Side-chain changes in a minibinder against a Microcystis DUF5615 protein

A methionine on an accessible β-strand sits at the centre of this site, with hydrophobic helix surfaces on either side. The target is a DUF5615 domain-containing protein from Microcystis, and the binder has 66 residues. All structures and outcomes here are computed predictions, untested by experiment.

Target sequence: MTQTEEPDTEIFQVAKAQRAILMTKDSDFVDLVERLGSPPQIIWLTCGNTSNARLREILSETLPRALELLAAGETLVEISGD

Starting binder: RNKSSFDNFTFLIKPLKGEPDIWVLDPDNQKTVSRSDVEEVLEELDDEAKEFLLILFEILIKILKQ

The two are predicted to dock like this:
Amino acid sequence: MTQTEEPDTEIFQVAKAQRAILMTKDSDFVDLVERLGSPPQIIWLTCGNTSNARLREILSETLPRALELLAAGETLVEISGD
Amino acid sequence: RNKSSFDNFTFLIKPLKGEPDIWVLDPDNQKTVSRSDVEEVLEELDDEAKEFLLILFEILIKILKQ
Repeated sequence: MTQTEEPDTEIFQVAKAQRAILMTKDSDFVDLVERLGSPPQIIWLTCGNTSNARLREILSETLPRALELLAAGETLVEISGD
Repeated sequence: RNKSSFDNFTFLIKPLKGEPDIWVLDPDNQKTVSRSDVEEVLEELDDEAKEFLLILFEILIKILKQ
């Protein structure tokens, strides 16, 4: 059961209360922010399964910009390094 | 079971002016983790998940420190 009820909703509410950025591969949180609004803000990782070395490269290149976009008001930033 | 532990976790990152707070939540356990709980969660993570968190933390420190 992958409905957006207790587990995902609880995580979402913690992030909302903290005004945090939620980093996840799980699109359920993207659905949540689109329906419920920000906060929280989301970094959505769509890199797939990748090695830690590859992930380091992707995040080093993209995370600084993603954080700037979120600070400027974006609610969702997708990081893909495919 | 020995797949990437990252697939089971969602990370919280505070958009913050100091050091980042990285929180690891396991949806199957539905555990909410505060900053102080991160150290306990790190002990529960396998080596692959620990390495991911260290990578993320290193990058965030560089970005947020200045």

At the start, binder Phe11 and Ile13 in strand 1 form backbone hydrogen bonds with target Met23 and Ile21. Binder helix 2 lies along the target from Asn52 to Leu67. Each step modifies the parent, meaning the best design so far.

Step 1. With E19G/E48F in place, predicted binding is stronger than for the parent. In binder helix 2, Glu48 only grazes target Asn52, whereas Phe48 rests on target Leu55, a suitable hydrophobic partner. Binder loop position 19 has no lasting contact before or after. The ring may help, but neither change is isolated. Both carry forward.

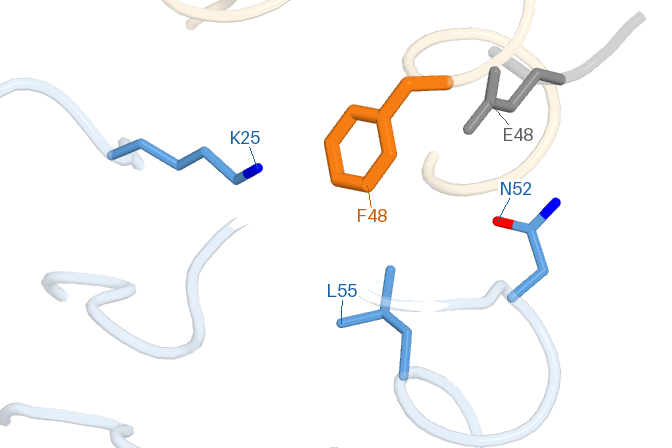
E48F beside target Lys25, Asn52 and Leu55, with the old side chain gray, the new one orange and target residues blue. Here and below, any dashes link polar atoms that lie close in one sampled model; a bond that most other predictions lack is treated as absent in the text.

Step 2. Here F11L/L60R/I63F is examined, and modelled binding is greatly diminished. In the parent, Phe11 pairs with the target strand, Leu60 meets target Leu63, and Ile63 covers target Leu63, Pro64 and Leu67. The variant cannot be placed reliably. Added charge and bulk may suit this nonpolar patch poorly.

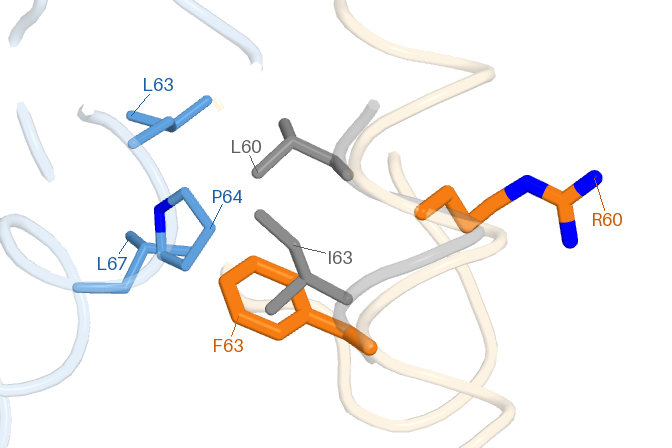
I63F and L60R, overlaid on the parent's pose, near target Leu63, Pro64 and Leu67.

Step 3. T10E/E51Y leaves predicted binding about as it is. Binder Glu10 keeps the threonine's hydrogen bond to target Thr24 and contact with Ile11, trades target Leu22 for Phe29, and approaches the like-charged Asp26. Binder Tyr51 lies against target Asn52, as the glutamate does. Gains and losses may cancel, and the parent stays.

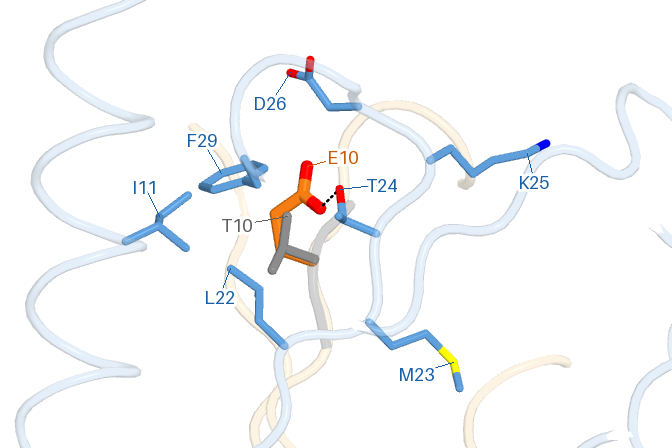
T10E among target Ile11, Leu22, Thr24, Asp26 and Phe29.

Step 4. Given R1G/E58D/I59L, the variant is expected to roughly equal the parent in binding. Binder Gly1 gives up a salt bridge to target Asp26, while the shorter Asp58 preserves one to target Arg56. Binder Leu59 still meets target Leu59 and Ser60 but misses Leu63. These losses appear tolerable, though nothing is adopted.

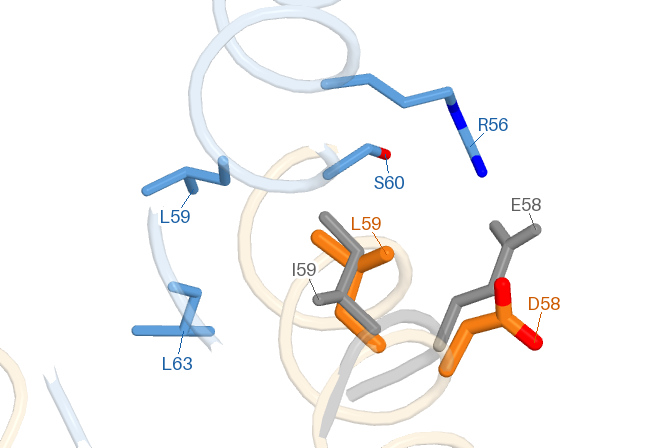
I59L and E58D facing target Arg56, Leu59, Ser60 and Leu63.

Step 5. With E51R/F52L/E58Q in place, computed binding is far weaker, and no dependable complex emerges. The parent's Phe52 spans target Met23, Leu55 and Leu59, a space that leucine may underfill. Neutralising binder Glu58 also forfeits the salt bridge to target Arg56, and binder Arg51 adds positive charge nearby. Any of these could contribute.

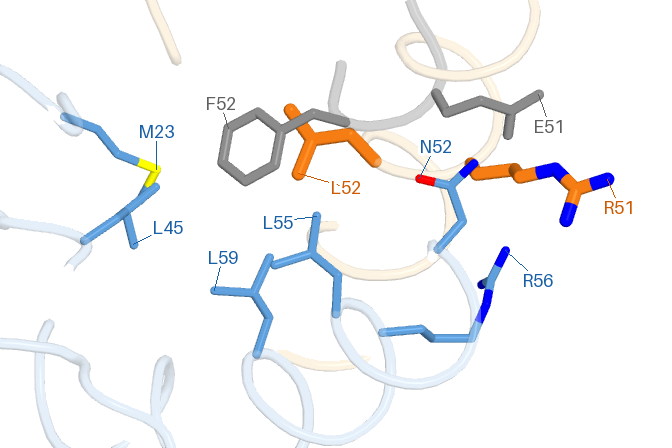
F52L and E51R, overlaid on the parent's pose, near target Met23, Asn52, Leu55, Arg56 and Leu59.

Step 6. This step examines R1K/F6H/I63M, which diminishes predicted binding. In the parent, Arg1 pairs with target Asp26, Phe6 brushes target Lys25 and Asn49, and Ile63 sits on the patch around target Pro64. Flexible methionine may fit there less well than branched isoleucine, but the variant's placement is too uncertain to tell.

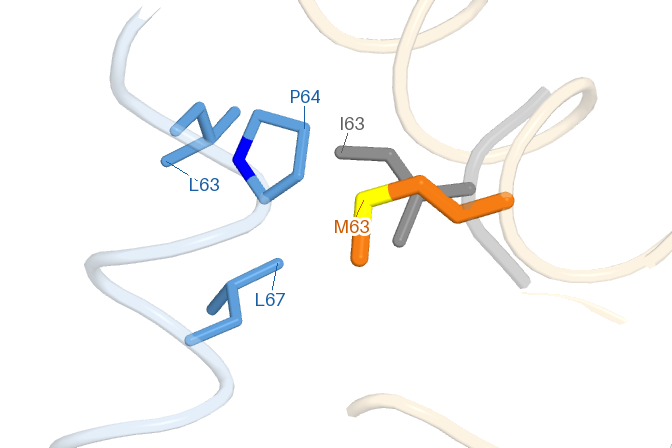
I63M beside target Leu63, Pro64 and Leu67.

Step 7. L12Y/P27W/F52V weakens modelled binding sharply. The parent's Leu12 nestles among target Val14, Ala15 and Leu22, and its loop residue Pro27 touches target Pro7. Tyrosine and tryptophan could crowd these spots, while binder Val52 lacks the ring that reaches target Met23. Without a credible bound structure, these remain guesses.

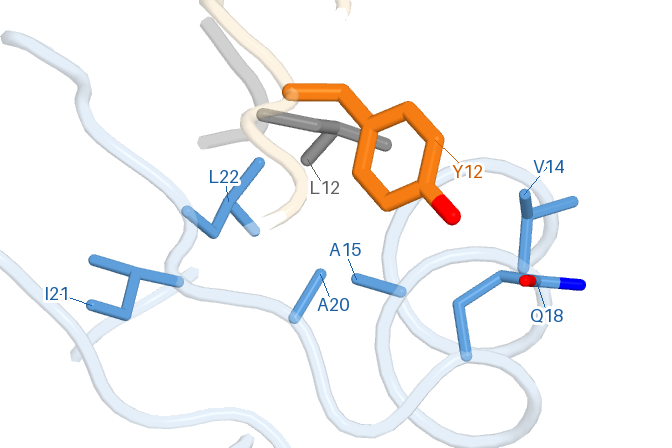
L12Y among target Val14, Ala15, Gln18 and Leu22.

Step 8. Given K3Y/I55E/L60F, binding is expected to fall short of the parent's. Binder Glu55 gains a salt bridge to target Arg56, Phe60 meets target Leu67 instead of Leu63, and binder position 3 stays clear. The binder shifts, however, and its Thr10 loses target Ile11 and Leu22. The lost packing may outweigh the new charge pair.

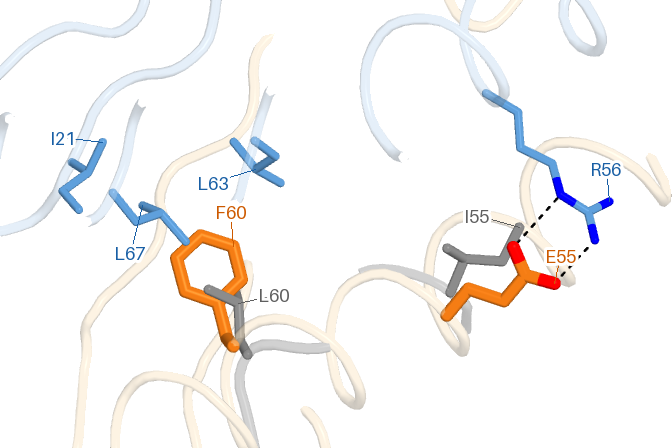
I55E and L60F near target Ile21, Arg56, Leu63 and Leu67, with the parent overlaid on the new pose.

Step 9. With K3S/L25I/F48E in place, predicted binding is about the same as for the parent, which is retained. Binder Ile25 keeps the contact with target Ile11, and binder Ser3 makes none. The restored Glu48 exchanges packing on target Leu55 for a backbone hydrogen bond to Asn52. This cautions against crediting binder Phe48 alone for step 1.

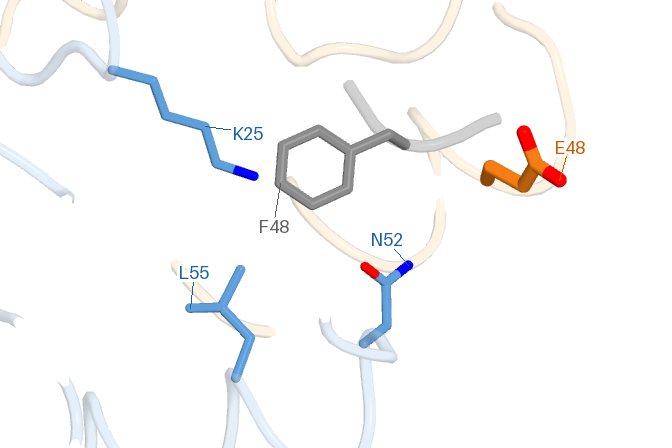
F48E beside target Lys25, Asn52 and Leu55.

Step 10. Here N8Y/E51L is examined, and computed binding drops steeply, leaving the binder's position unresolved. The parent's Asn8 has no persistent partner on the target, and its Glu51 leans on target Asn52. Leucine may suit that polar neighbour less than glutamate or tyrosine does, or binder Tyr8 may disturb its loop. The contacts do not settle it.

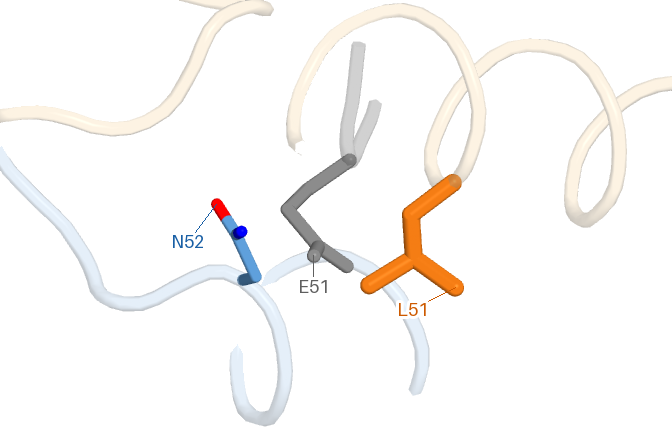
E51L next to target Asn52.

Step 11. F48L/E51S/L56A greatly weakens predicted binding. In the parent, these helix 2 residues touch target Leu55, Asn52 and Met23 respectively. All become smaller, and no convincing arrangement results. Alanine probably leaves target Met23 less covered, though its share of the loss is unknown.

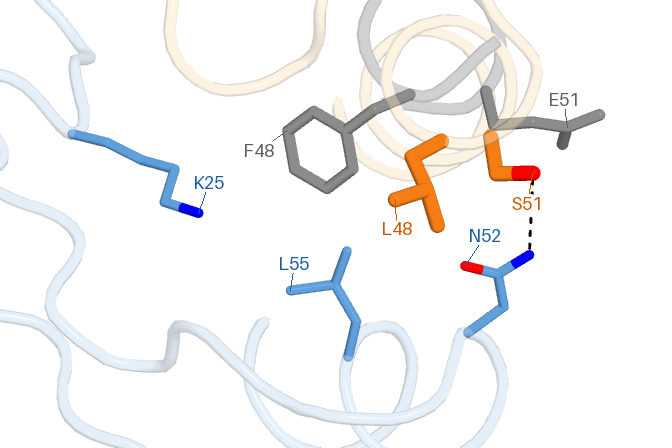
F48L and E51S near target Lys25, Asn52 and Leu55.

Step 12. Given D7K/T32W/V38T, the variant is expected to surpass the parent in binding. In binder strand 3, Thr32 makes no stable contact, but the broad indole of Trp32 reaches target Ile11 and Val14. Binder position 7 still only skims target Lys25, and binder position 38 remains off the interface. The added hydrophobic cover is the likeliest cause, although it is not tested alone. This variant becomes the parent.

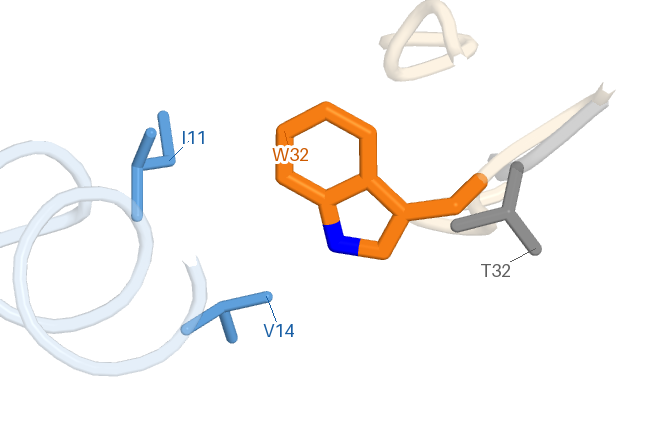
T32W beside target Ile11 and Val14.

Step 13. With T10L/E51Y/L60M in place, modelled binding is far weaker, with no trustworthy placement. The parent's Thr10 touches target Ile11 and Leu22, its Glu51 now hydrogen-bonds to target Asn52, and its Leu60 meets target Leu63. Since E51Y is tolerated in step 3, suspicion leans toward the other changes, although the parent differs.

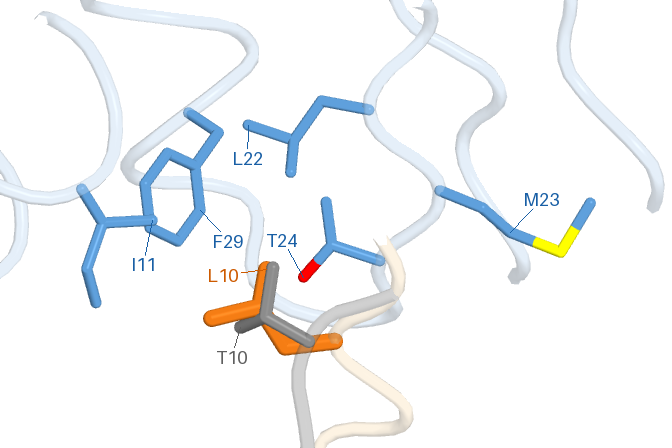
T10L among target Ile11, Leu22, Thr24 and Phe29.

Step 14. This step examines K14Y/L60Y, which greatly diminishes predicted binding. Binder Tyr14 keeps the lysine's contact with target Ala20 and adds Gln18, while binder Tyr60 meets target Leu67 in place of Leu63. Despite gains elsewhere, binder Ile13 loses target Met23, and binder Ile63 loses target Leu63. As in step 8, a ring at position 60 may displace useful packing.

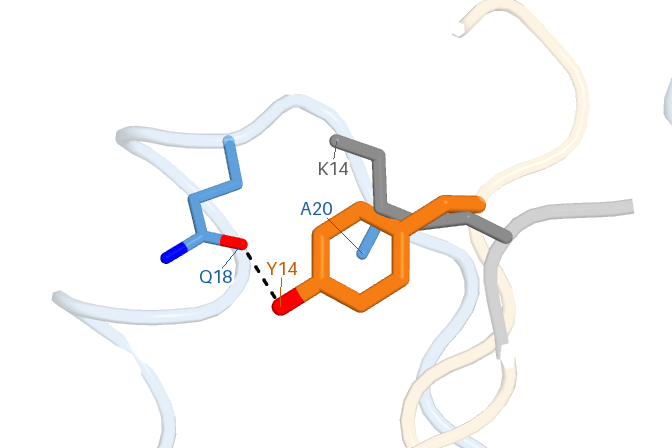
K14Y beside target Gln18 and Ala20.

Step 15. R1S/I55Y/I59L strengthens computed binding. Where binder Ile55 touches target Asn52 and Arg56, Tyr55 lies against that arginine and hydrogen-bonds to its backbone. Binder Leu59 keeps the isoleucine's partners, and Ser1 just reaches target Asn52. Binder Lys14 also gains a hydrogen bond to the backbone of target Gln18. I59L is part of the neutral step 4, so the tyrosine is the more plausible contributor. All three changes carry forward.

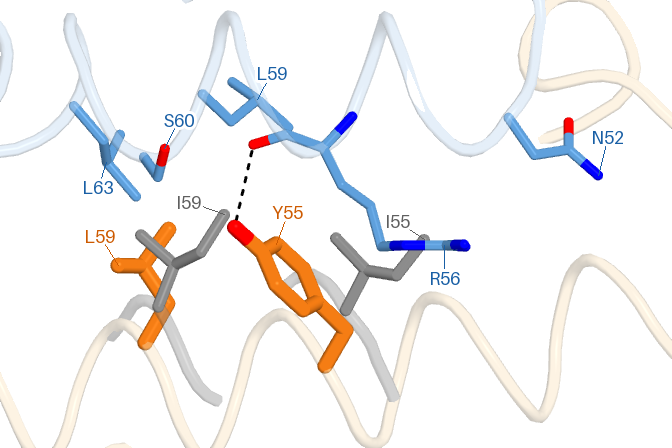
I59L and I55Y facing target Asn52, Arg56, Leu59, Ser60 and Leu63.

Step 16. Given I13N/L25A, binding is expected to fall far short of the parent's. Binder Ile13 pairs with target Ile21 and covers Met23, while binder Leu25 covers target Ile11. Asparagine could keep the backbone pairing but would put a polar group against methionine, and alanine has little reach. The variant has no well-defined bound position, so both explanations are inferred.

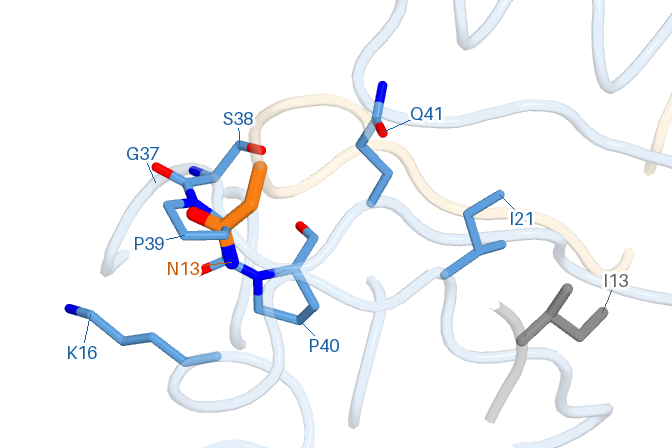
I13N, overlaid on the parent's pose, near target Lys16, Ile21 and Pro39.

The best design comes from step 15 and carries R1S/D7K/E19G/T32W/V38T/E48F/I55Y/I59L. It is predicted to bind far better than the starting binder, with a confidently modelled interface.

Final binder: SNKSSFKNFTFLIKPLKGGPDIWVLDPDNQKWVSRSDTEEVLEELDDFAKEFLLYLFELLIKILKQ

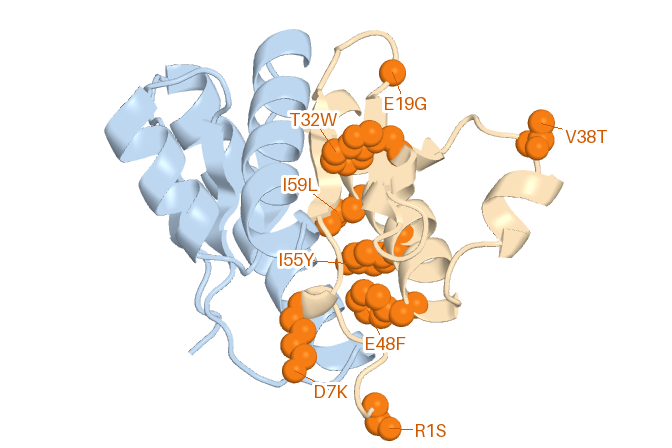
The final complex, with the target pale blue, the binder pale orange and side chains that differ from the start as orange spheres.

The predictions favor a binder that pairs its backbone with target Ile21 and Met23 and surrounds that methionine with sizeable hydrophobic side chains, here Phe6, Ile13, Phe52 and Leu56. On one flank, they favor aliphatic residues at binder positions 12 and 25 and a tryptophan at 32, together covering target Ile11, Val14 and Ala15. On the other, they favor binder Tyr55 against target Arg56, with branched aliphatic residues at binder positions 59 and 63 over the target's leucines.

The predictions disfavor shrinking binder Phe52 or Leu56, making Ile13 polar, enlarging Leu12, or replacing Leu60 with a longer or aromatic side chain. Each of these warnings rests on changes made in combination. A new salt bridge or ring contact appears to be worth little when existing packing is lost along with it.